# Editing a nanobody against DndE

The target is the bacterial DNA sulfur modification protein DndE.

Target sequence: MAQKSKTDTFKPGDPFPIDTIRVSERAKQQLITLKRNTGIEHWNVLCRWALCVSLQEPSKPPIEGESALSSLEMHWKTFAGHEEDAYKAVLLARVIKDFGTVSPSLISTQFRLHLHRGISRLAGKKIRSIEDLVRVAVDA

Starting nanobody, numbered sequentially along the chain: EVQLVESGGGLVQPGRSLTLSCAASGFTVRKGIMGWYRQAPGKQRELVAAILLALTYYADSVKGRFTISRDNAKNSIYLQMNSLRPEDTALYYCAAKEYGERPLYWGQGTQVTVSS

In silico complex, binder last:
Amino acid sequence: MAQKSKTDTFKPGDPFPIDTIRVSERAKQQLITLKRNTGIEHWNVLCRWALCVSLQEPSKPPIEGESALSSLEMHWKTFAGHEEDAYKAVLLARVIKDFGTVSPSLISTQFRLHLHRGISRLAGKKIRSIEDLVRVAVDA
Amino acid sequence: EVQLVESGGGLVQPGRSLTLSCAASGFTVRKGIMGWYRQAPGKQRELVAAILLALTYYADSVKGRFTISRDNAKNSIYLQMNSLRPEDTALYYCAAKEYGERPLYWGQGTQVTVSS
Repeated sequence: MAQKSKTDTFKPGDPFPIDTIRVSERAKQQLITLKRNTGIEHWNVLCRWALCVSLQEPSKPPIEGESALSSLEMHWKTFAGHEEDAYKAVLLARVIKDFGTVSPSLISTQFRLHLHRGISRLAGKKIRSIEDLVRVAVDA
Repeated sequence: EVQLVESGGGLVQPGRSLTLSCAASGFTVRKGIMGWYRQAPGKQRELVAAILLALTYYADSVKGRFTISRDNAKNSIYLQMNSLRPEDTALYYCAAKEYGERPLYWGQGTQVTVSS
């Protein structure tokens, strides 16, 4: 068992544990507003910004129970696009920094928490353009 | 110690191109946001372009003419500046911030002068 035998629960070469990404109904509504205000046409781009904003915040994302999930979903590969390795690397680095270890469940949970926190942060910042997204990311 | 070293500035005629480079040490360019700022005489420093993973930003004044890129193997970012105008004359700075760790770091700047 990879969980498993001793302590290492996720190792290089293991299948990445995130396959499908779904957001809560609240997050979907926030993303709809962001899409309208920024002119960004694709959900994966907005979600990439949201993830990166949360990953730059020094604090751990708060632990929250699951909310009602929305119909907005995408595959991990659609989310990550051509920079899949970069998104994996920054997520893994952050999980290691915060917890000292990585496991498939920890990776999946932390991705969800970071994504939703990022969406919430962007929703709270009155984003009106792509320039505003960059400024939030620099300031975070 | 984080150091950002810009190079590639110079004197160039309008309509020509330049490539600026920013080599980082003590900082991994893949792990953060990096960007180019410029400051013309008598003006405030302004963000020209930024790169965050696969996401890029450009100021309206340079869209379509400037391209930012990152080379992880050389731990560097670049600014390709095409169709240069006298209004692009400025001291250009590289800036960087790591995810969740350090404040924004600045290079010393490299001068770009566009004149006939």

All structures and binding changes described here are a computational model's predictions, not observations.

## The CDR loops and the target's helices

What does p.Lys31Gln/p.Leu104Arg, in the binder's CDR1 and CDR3, do to the starting design?

Result: The pair is computed to be favorable and becomes the baseline, the design on which further edits are made. Neither original residue has a steady contact. Now Gln31 rests against target Ala89 and Val90, and Arg104 hydrogen-bonds to the backbone of target Val138. Binder Lys97 trades its hydrogen bonds to target Val138 and Ala140 for bonding to target Gln56. Either edit could be responsible for the gain.

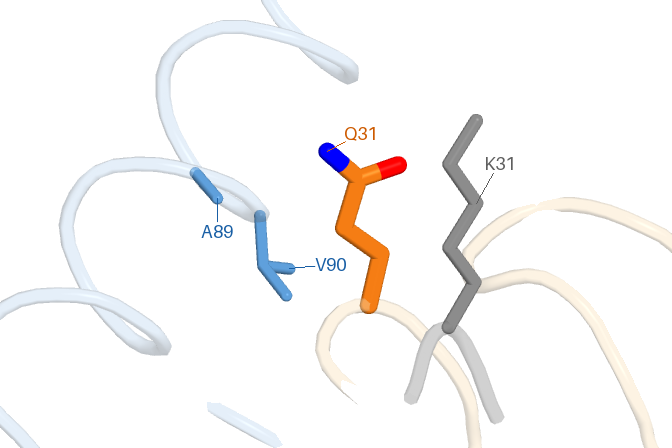
The p.Lys31Gln edit, with the old side chain gray, the new one orange, and target Ala89 and Val90 blue. Only one of the repeated predictions is pictured each time, with dashes for its possible hydrogen bonds; the discussion ignores those that don't recur across predictions.

How does p.Tyr57Arg in CDR2 compare with this baseline?

Result: It is expected to reduce affinity, so Tyr57 stays. Arginine keeps tyrosine's packing against target Glu131 and Val134 and adds a salt bridge to Glu131, while binder Leu52 loses target Val138. The charge pair may not repay the cost of replacing a rigid ring with a flexible, strongly hydrated side chain.

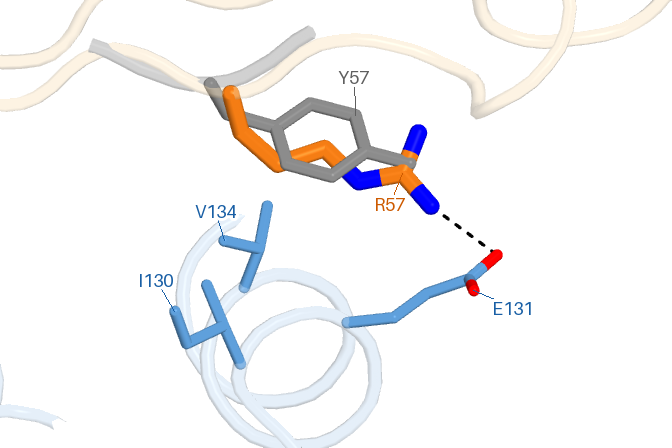
The p.Tyr57Arg edit beside target Ile130, Glu131 and Val134.

What follows from p.Tyr99Ile in CDR3?

Result: The variant is far less likely to bind, by the model, and is dropped. Isoleucine still meets target Leu55, Gln56 and Val90, but misses Cys52, which tyrosine reaches. Binder Leu52, Leu53 and Ala54 also lose contacts, suggesting that the broad ring helps seat CDR2.

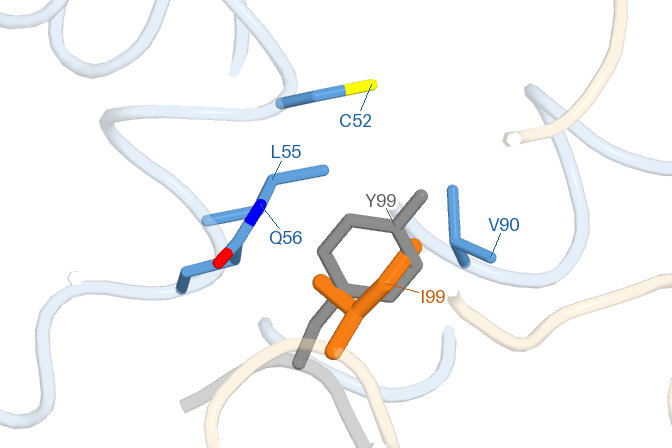
The p.Tyr99Ile edit with target Cys52, Leu55, Gln56 and Val90.

How does p.Ile33Leu/p.Leu55Tyr, spanning CDR1 and CDR2, fare?

Result: It is computed to be strongly unfavorable and is set aside. In the baseline, binder Ile33 touches target Val138, and binder Leu55 lies against target Arg48 and Trp49. The variant cannot be placed reliably on the target, so no new contacts explain the loss or separate the edits.

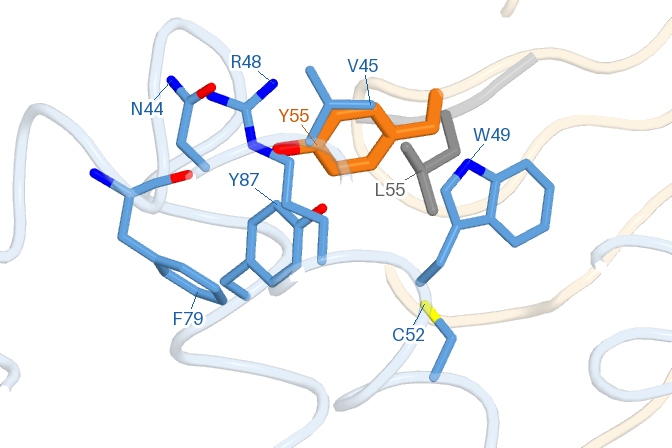
The p.Leu55Tyr edit, laid onto the earlier design's pose, near target Val45, Arg48 and Trp49.

What happens when p.Gly100Asn adds a side chain in CDR3?

Result: Affinity is expected to fall, and Gly100 is retained. Glycine forms backbone-to-backbone hydrogen bonds with target Leu55 and Gln56. Asparagine loses the bond to Leu55, although it hydrogen-bonds to target Arg94 and touches target Lys97. Glycine's conformational freedom may permit a backbone fit worth more than those additions.

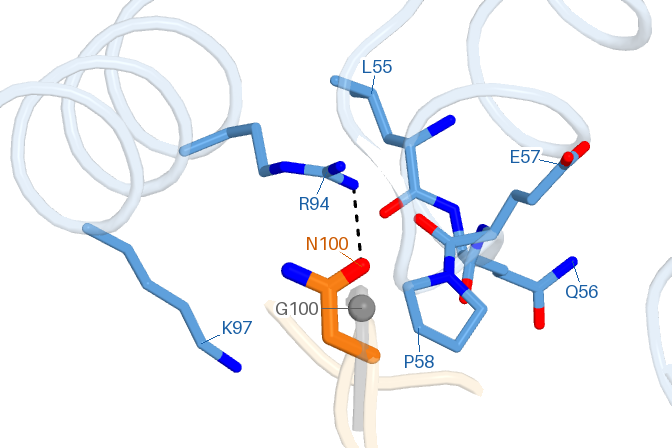
The p.Gly100Asn edit among target Leu55, Gln56, Arg94 and Lys97.

What is the effect of p.Leu55Trp/p.Glu101Gln, in CDR2 and CDR3?

Result: By the model, binding is much less likely, and the baseline stands. Binder Leu55 sits against target Arg48 and Trp49, whereas Glu101 only grazes target Gln56 and Lys97. Tryptophan's bulk is a plausible cause, but the edits come together and the variant has no dependable predicted arrangement.

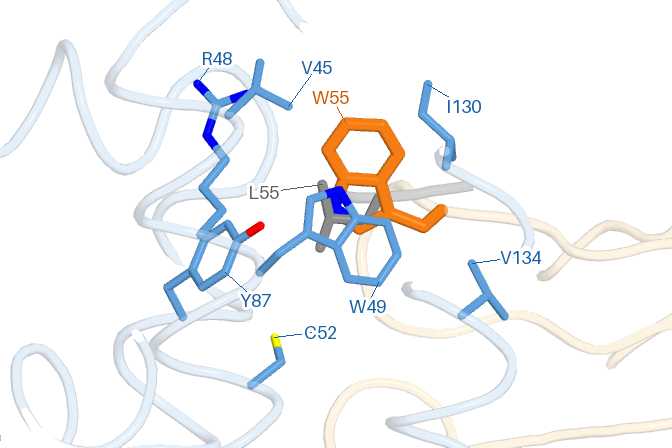
The p.Leu55Trp edit near target Val45, Arg48, Trp49 and Cys52.

Back in CDR3, what does p.Tyr99Leu do?

Result: It is expected to reduce affinity sharply, so Tyr99 remains. Like isoleucine, leucine keeps target Leu55, Gln56 and Val90 but loses Cys52, and binder Gln31, Leu52 and Ala54 shed contacts. Hydrophobicity alone seems insufficient here: tyrosine's shape or hydroxyl probably matters.

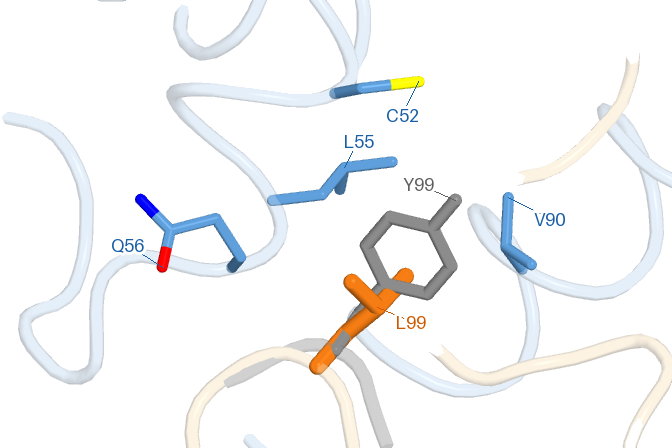
The p.Tyr99Leu edit with target Cys52, Leu55, Gln56 and Val90.

## The Ala86–Val90 patch and the surrounding interface

How does the design respond to p.Arg30Leu in CDR1?

Result: The edit is expected to enhance affinity and joins the baseline. Arginine touches target Ala86, while leucine covers both Ala86 and Val90, a nonpolar patch that probably suits an uncharged side chain. Binder Ile33 gains target Gln56. Meanwhile binder Gln31 loses target Ala89 and Tyr99 loses target Cys52, so that cysteine contact alone is unlikely to explain tyrosine's value.

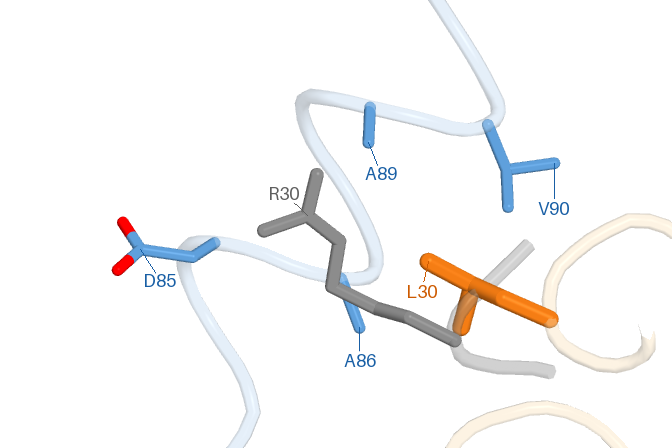
The p.Arg30Leu edit beside target Asp85, Ala86, Ala89 and Val90.

What does p.Leu55Phe in CDR2 do on its own?

Result: It is computed to be highly unfavorable and is not kept. Phenylalanine retains target Arg48 and Trp49 and adds Val45. However, binder Leu30 and Gln31 lose target Val90, and Gly100 loses its backbone bond to target Gln56. In the framework, Asp60 and Lys63 approach target Glu131, bringing a like charge and a salt bridge respectively. The larger ring appears to shift the whole binder.

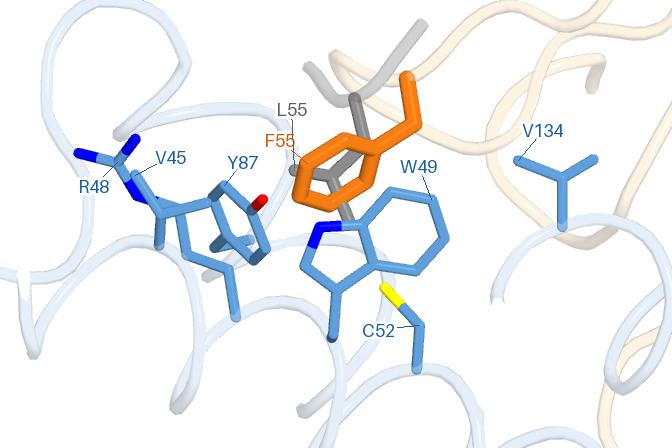
The p.Leu55Phe edit with target Val45, Arg48 and Trp49.

Where does p.Leu30Val/p.Leu53His, in CDR1 and CDR2, leave the design?

Result: It is far less likely to bind, by the model, and both leucines stay. Baseline Leu30 covers target Ala86 and Val90, and Leu53 nestles among target Cys52, Ala86, Tyr87 and Val90. Shorter valine or more polar histidine could spoil this packing, but the variant's placement is too uncertain to tell.

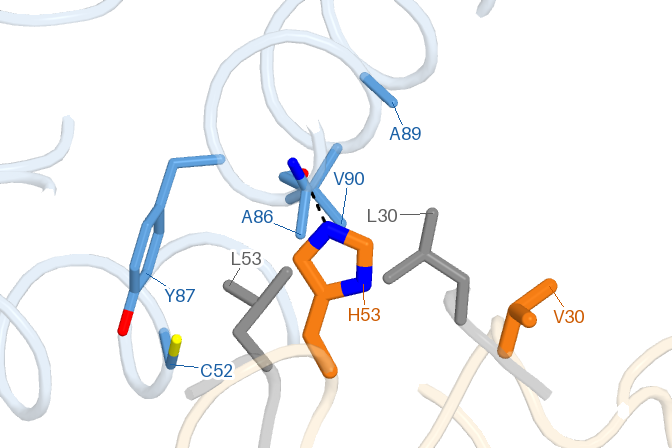
The p.Leu30Val/p.Leu53His edits near target Cys52, Ala86, Tyr87 and Val90.

What comes of p.Tyr57Arg/p.Gly100Glu, which puts charges into CDR2 and CDR3?

Result: A large reduction in affinity is expected, and the pair is discarded. Baseline Tyr57 lies against target Glu131 and Val134, while the Gly100 backbone bonds to target Leu55, Gln56 and Lys97. No trustworthy complex emerges for the variant. The arginine edit is unfavorable alone on an earlier baseline, and glutamate may add to the penalty by restricting the backbone.

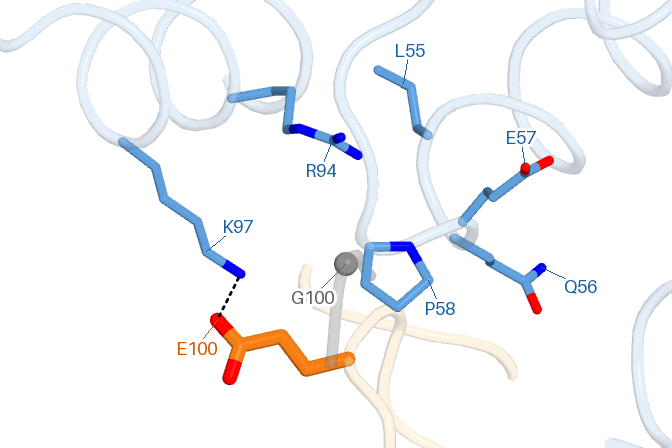
The p.Gly100Glu edit among target Leu55, Gln56, Arg94 and Lys97.

How does p.Leu53Gly/p.Arg104Ala, in the same two loops, turn out?

Result: The combination is computed to be very unfavorable, leaving the baseline unchanged. It removes the leucine that fits between target Cys52 and the Ala86–Val90 patch. It also removes the arginine that bonds to the target Val138 backbone and pairs with target Asp139. Either loss could matter, and the model finds no convincing way to seat the variant.

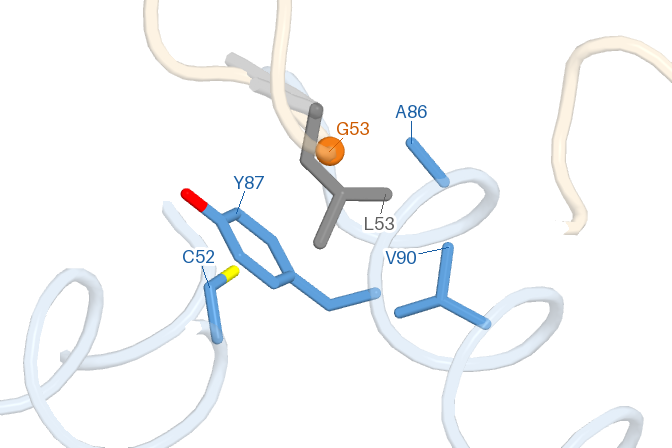
The p.Leu53Gly edit with target Cys52, Ala86, Tyr87 and Val90.

## Around target Gln56, Trp49 and Val90

What is the effect of p.Ile33Ser in CDR1?

Result: It is expected to enhance affinity greatly and is carried into the baseline. Isoleucine presses against target Gln56, Ala137 and Val138. Serine gives up that packing and hydrogen-bonds to Gln56. A small hydroxyl-bearing residue may satisfy the glutamine's amide where a branched hydrocarbon only crowds it.

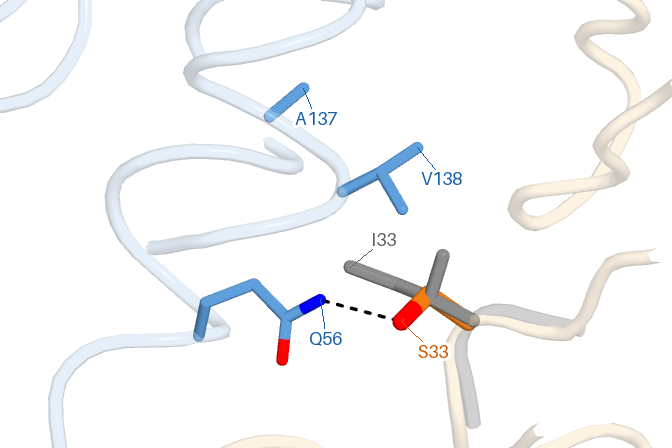
The p.Ile33Ser edit beside target Gln56, Ala137 and Val138.

With binder Ser33 in place, how does p.Leu55Phe fare?

Result: Again it is computed to be strongly unfavorable, and leucine stays. The ring adds target Val45 to Arg48 and Trp49, and the binder gains contacts elsewhere, including a hydrogen bond from Tyr37 to target Asp139. Yet Leu30 again loses target Val90, and Gly100 its backbone bond to target Gln56. The repetition supports the inference that bulk here displaces the other loops.

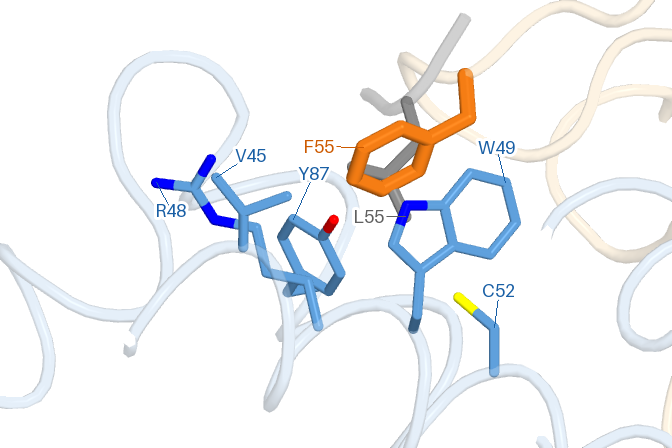
The p.Leu55Phe edit near target Val45, Arg48, Trp49 and Tyr87.

What does p.Gln31Leu do in CDR1?

Result: The variant is less likely to bind, by the model, so Gln31 remains. Leucine keeps glutamine's contact with target Val90 and adds Ala93, so the contacts do not explain the decline. Partial exposure to water might favor a neutral polar residue here.

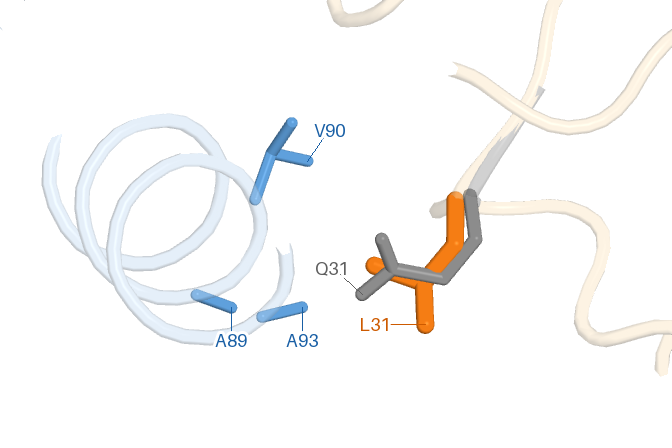
The p.Gln31Leu edit with target Ala89, Val90 and Ala93.

How does p.Gly100Ile in CDR3 compare with the baseline?

Result: It is expected to reduce affinity substantially and is not adopted. Glycine's backbone bonds to target Leu55, Gln56 and Lys97 give way to packing against target Pro58 and Ala140. Binder Leu30 and Gln31 also leave the target's Ala86–Val90 patch. As with asparagine, a side chain seems to disturb the close backbone fit.

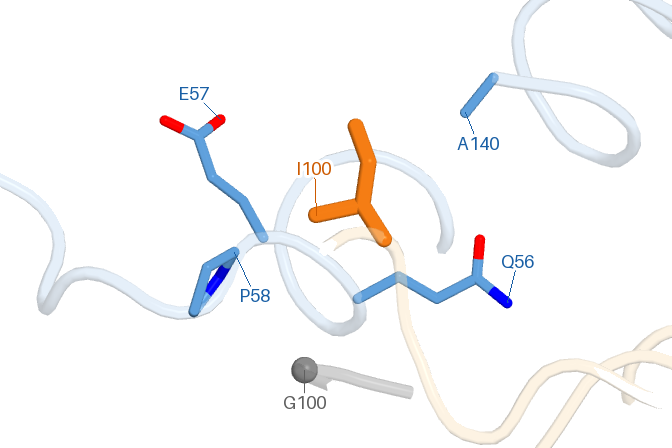
The p.Gly100Ile edit, with the old binder laid onto the new pose, near target Gln56, Pro58 and Ala140.

## The whole interface

The best design carries p.Arg30Leu/p.Lys31Gln/p.Ile33Ser/p.Leu104Arg. By the model, it is far more likely to bind than the starting nanobody, and its interface is predicted with confidence.

Final sequence: EVQLVESGGGLVQPGRSLTLSCAASGFTVLQGSMGWYRQAPGKQRELVAAILLALTYYADSVKGRFTISRDNAKNSIYLQMNSLRPEDTALYYCAAKEYGERPRYWGQGTQVTVSS

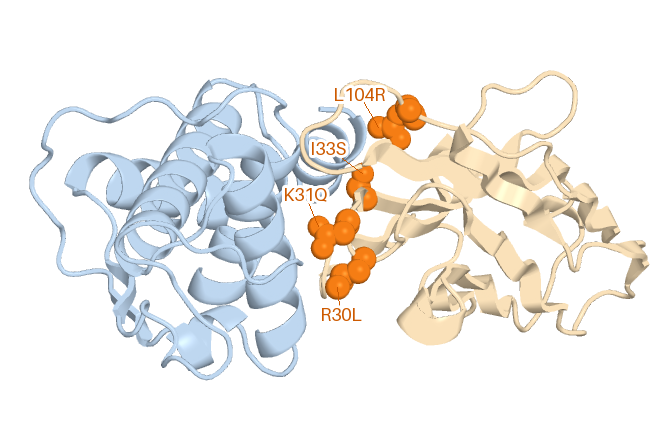
The final complex, with the target pale blue, the binder pale orange, and side chains that differ from the start as orange spheres.

The predictions favor a nonpolar core of binder leucines: Leu30 and Leu53 on the target's Ala86–Val90 patch, and Leu55 against target Arg48 and Trp49. Binder Leu52 also lies on target Trp49 and Cys52, though no variant tests it. Tyrosine is preferred to arginine at binder position 57, and to leucine or isoleucine at 99.

Around that core, they favor specific polar contacts. Small Ser33 bonds to target Gln56, and Gly100 pairs its backbone with target Leu55 and Gln56. Neutral Gln31 beside target Val90 and positive Arg104 beside target Asp139 are favorable when introduced together.

The predictions argue against aromatic bulk at binder position 55, side chains at 100 and leucine at 31. Replacing Leu53 also looks risky, although that evidence comes only from paired edits. An added local contact is a poor trade in these models when it costs CDR1 its packing or CDR3 its backbone hydrogen bonds.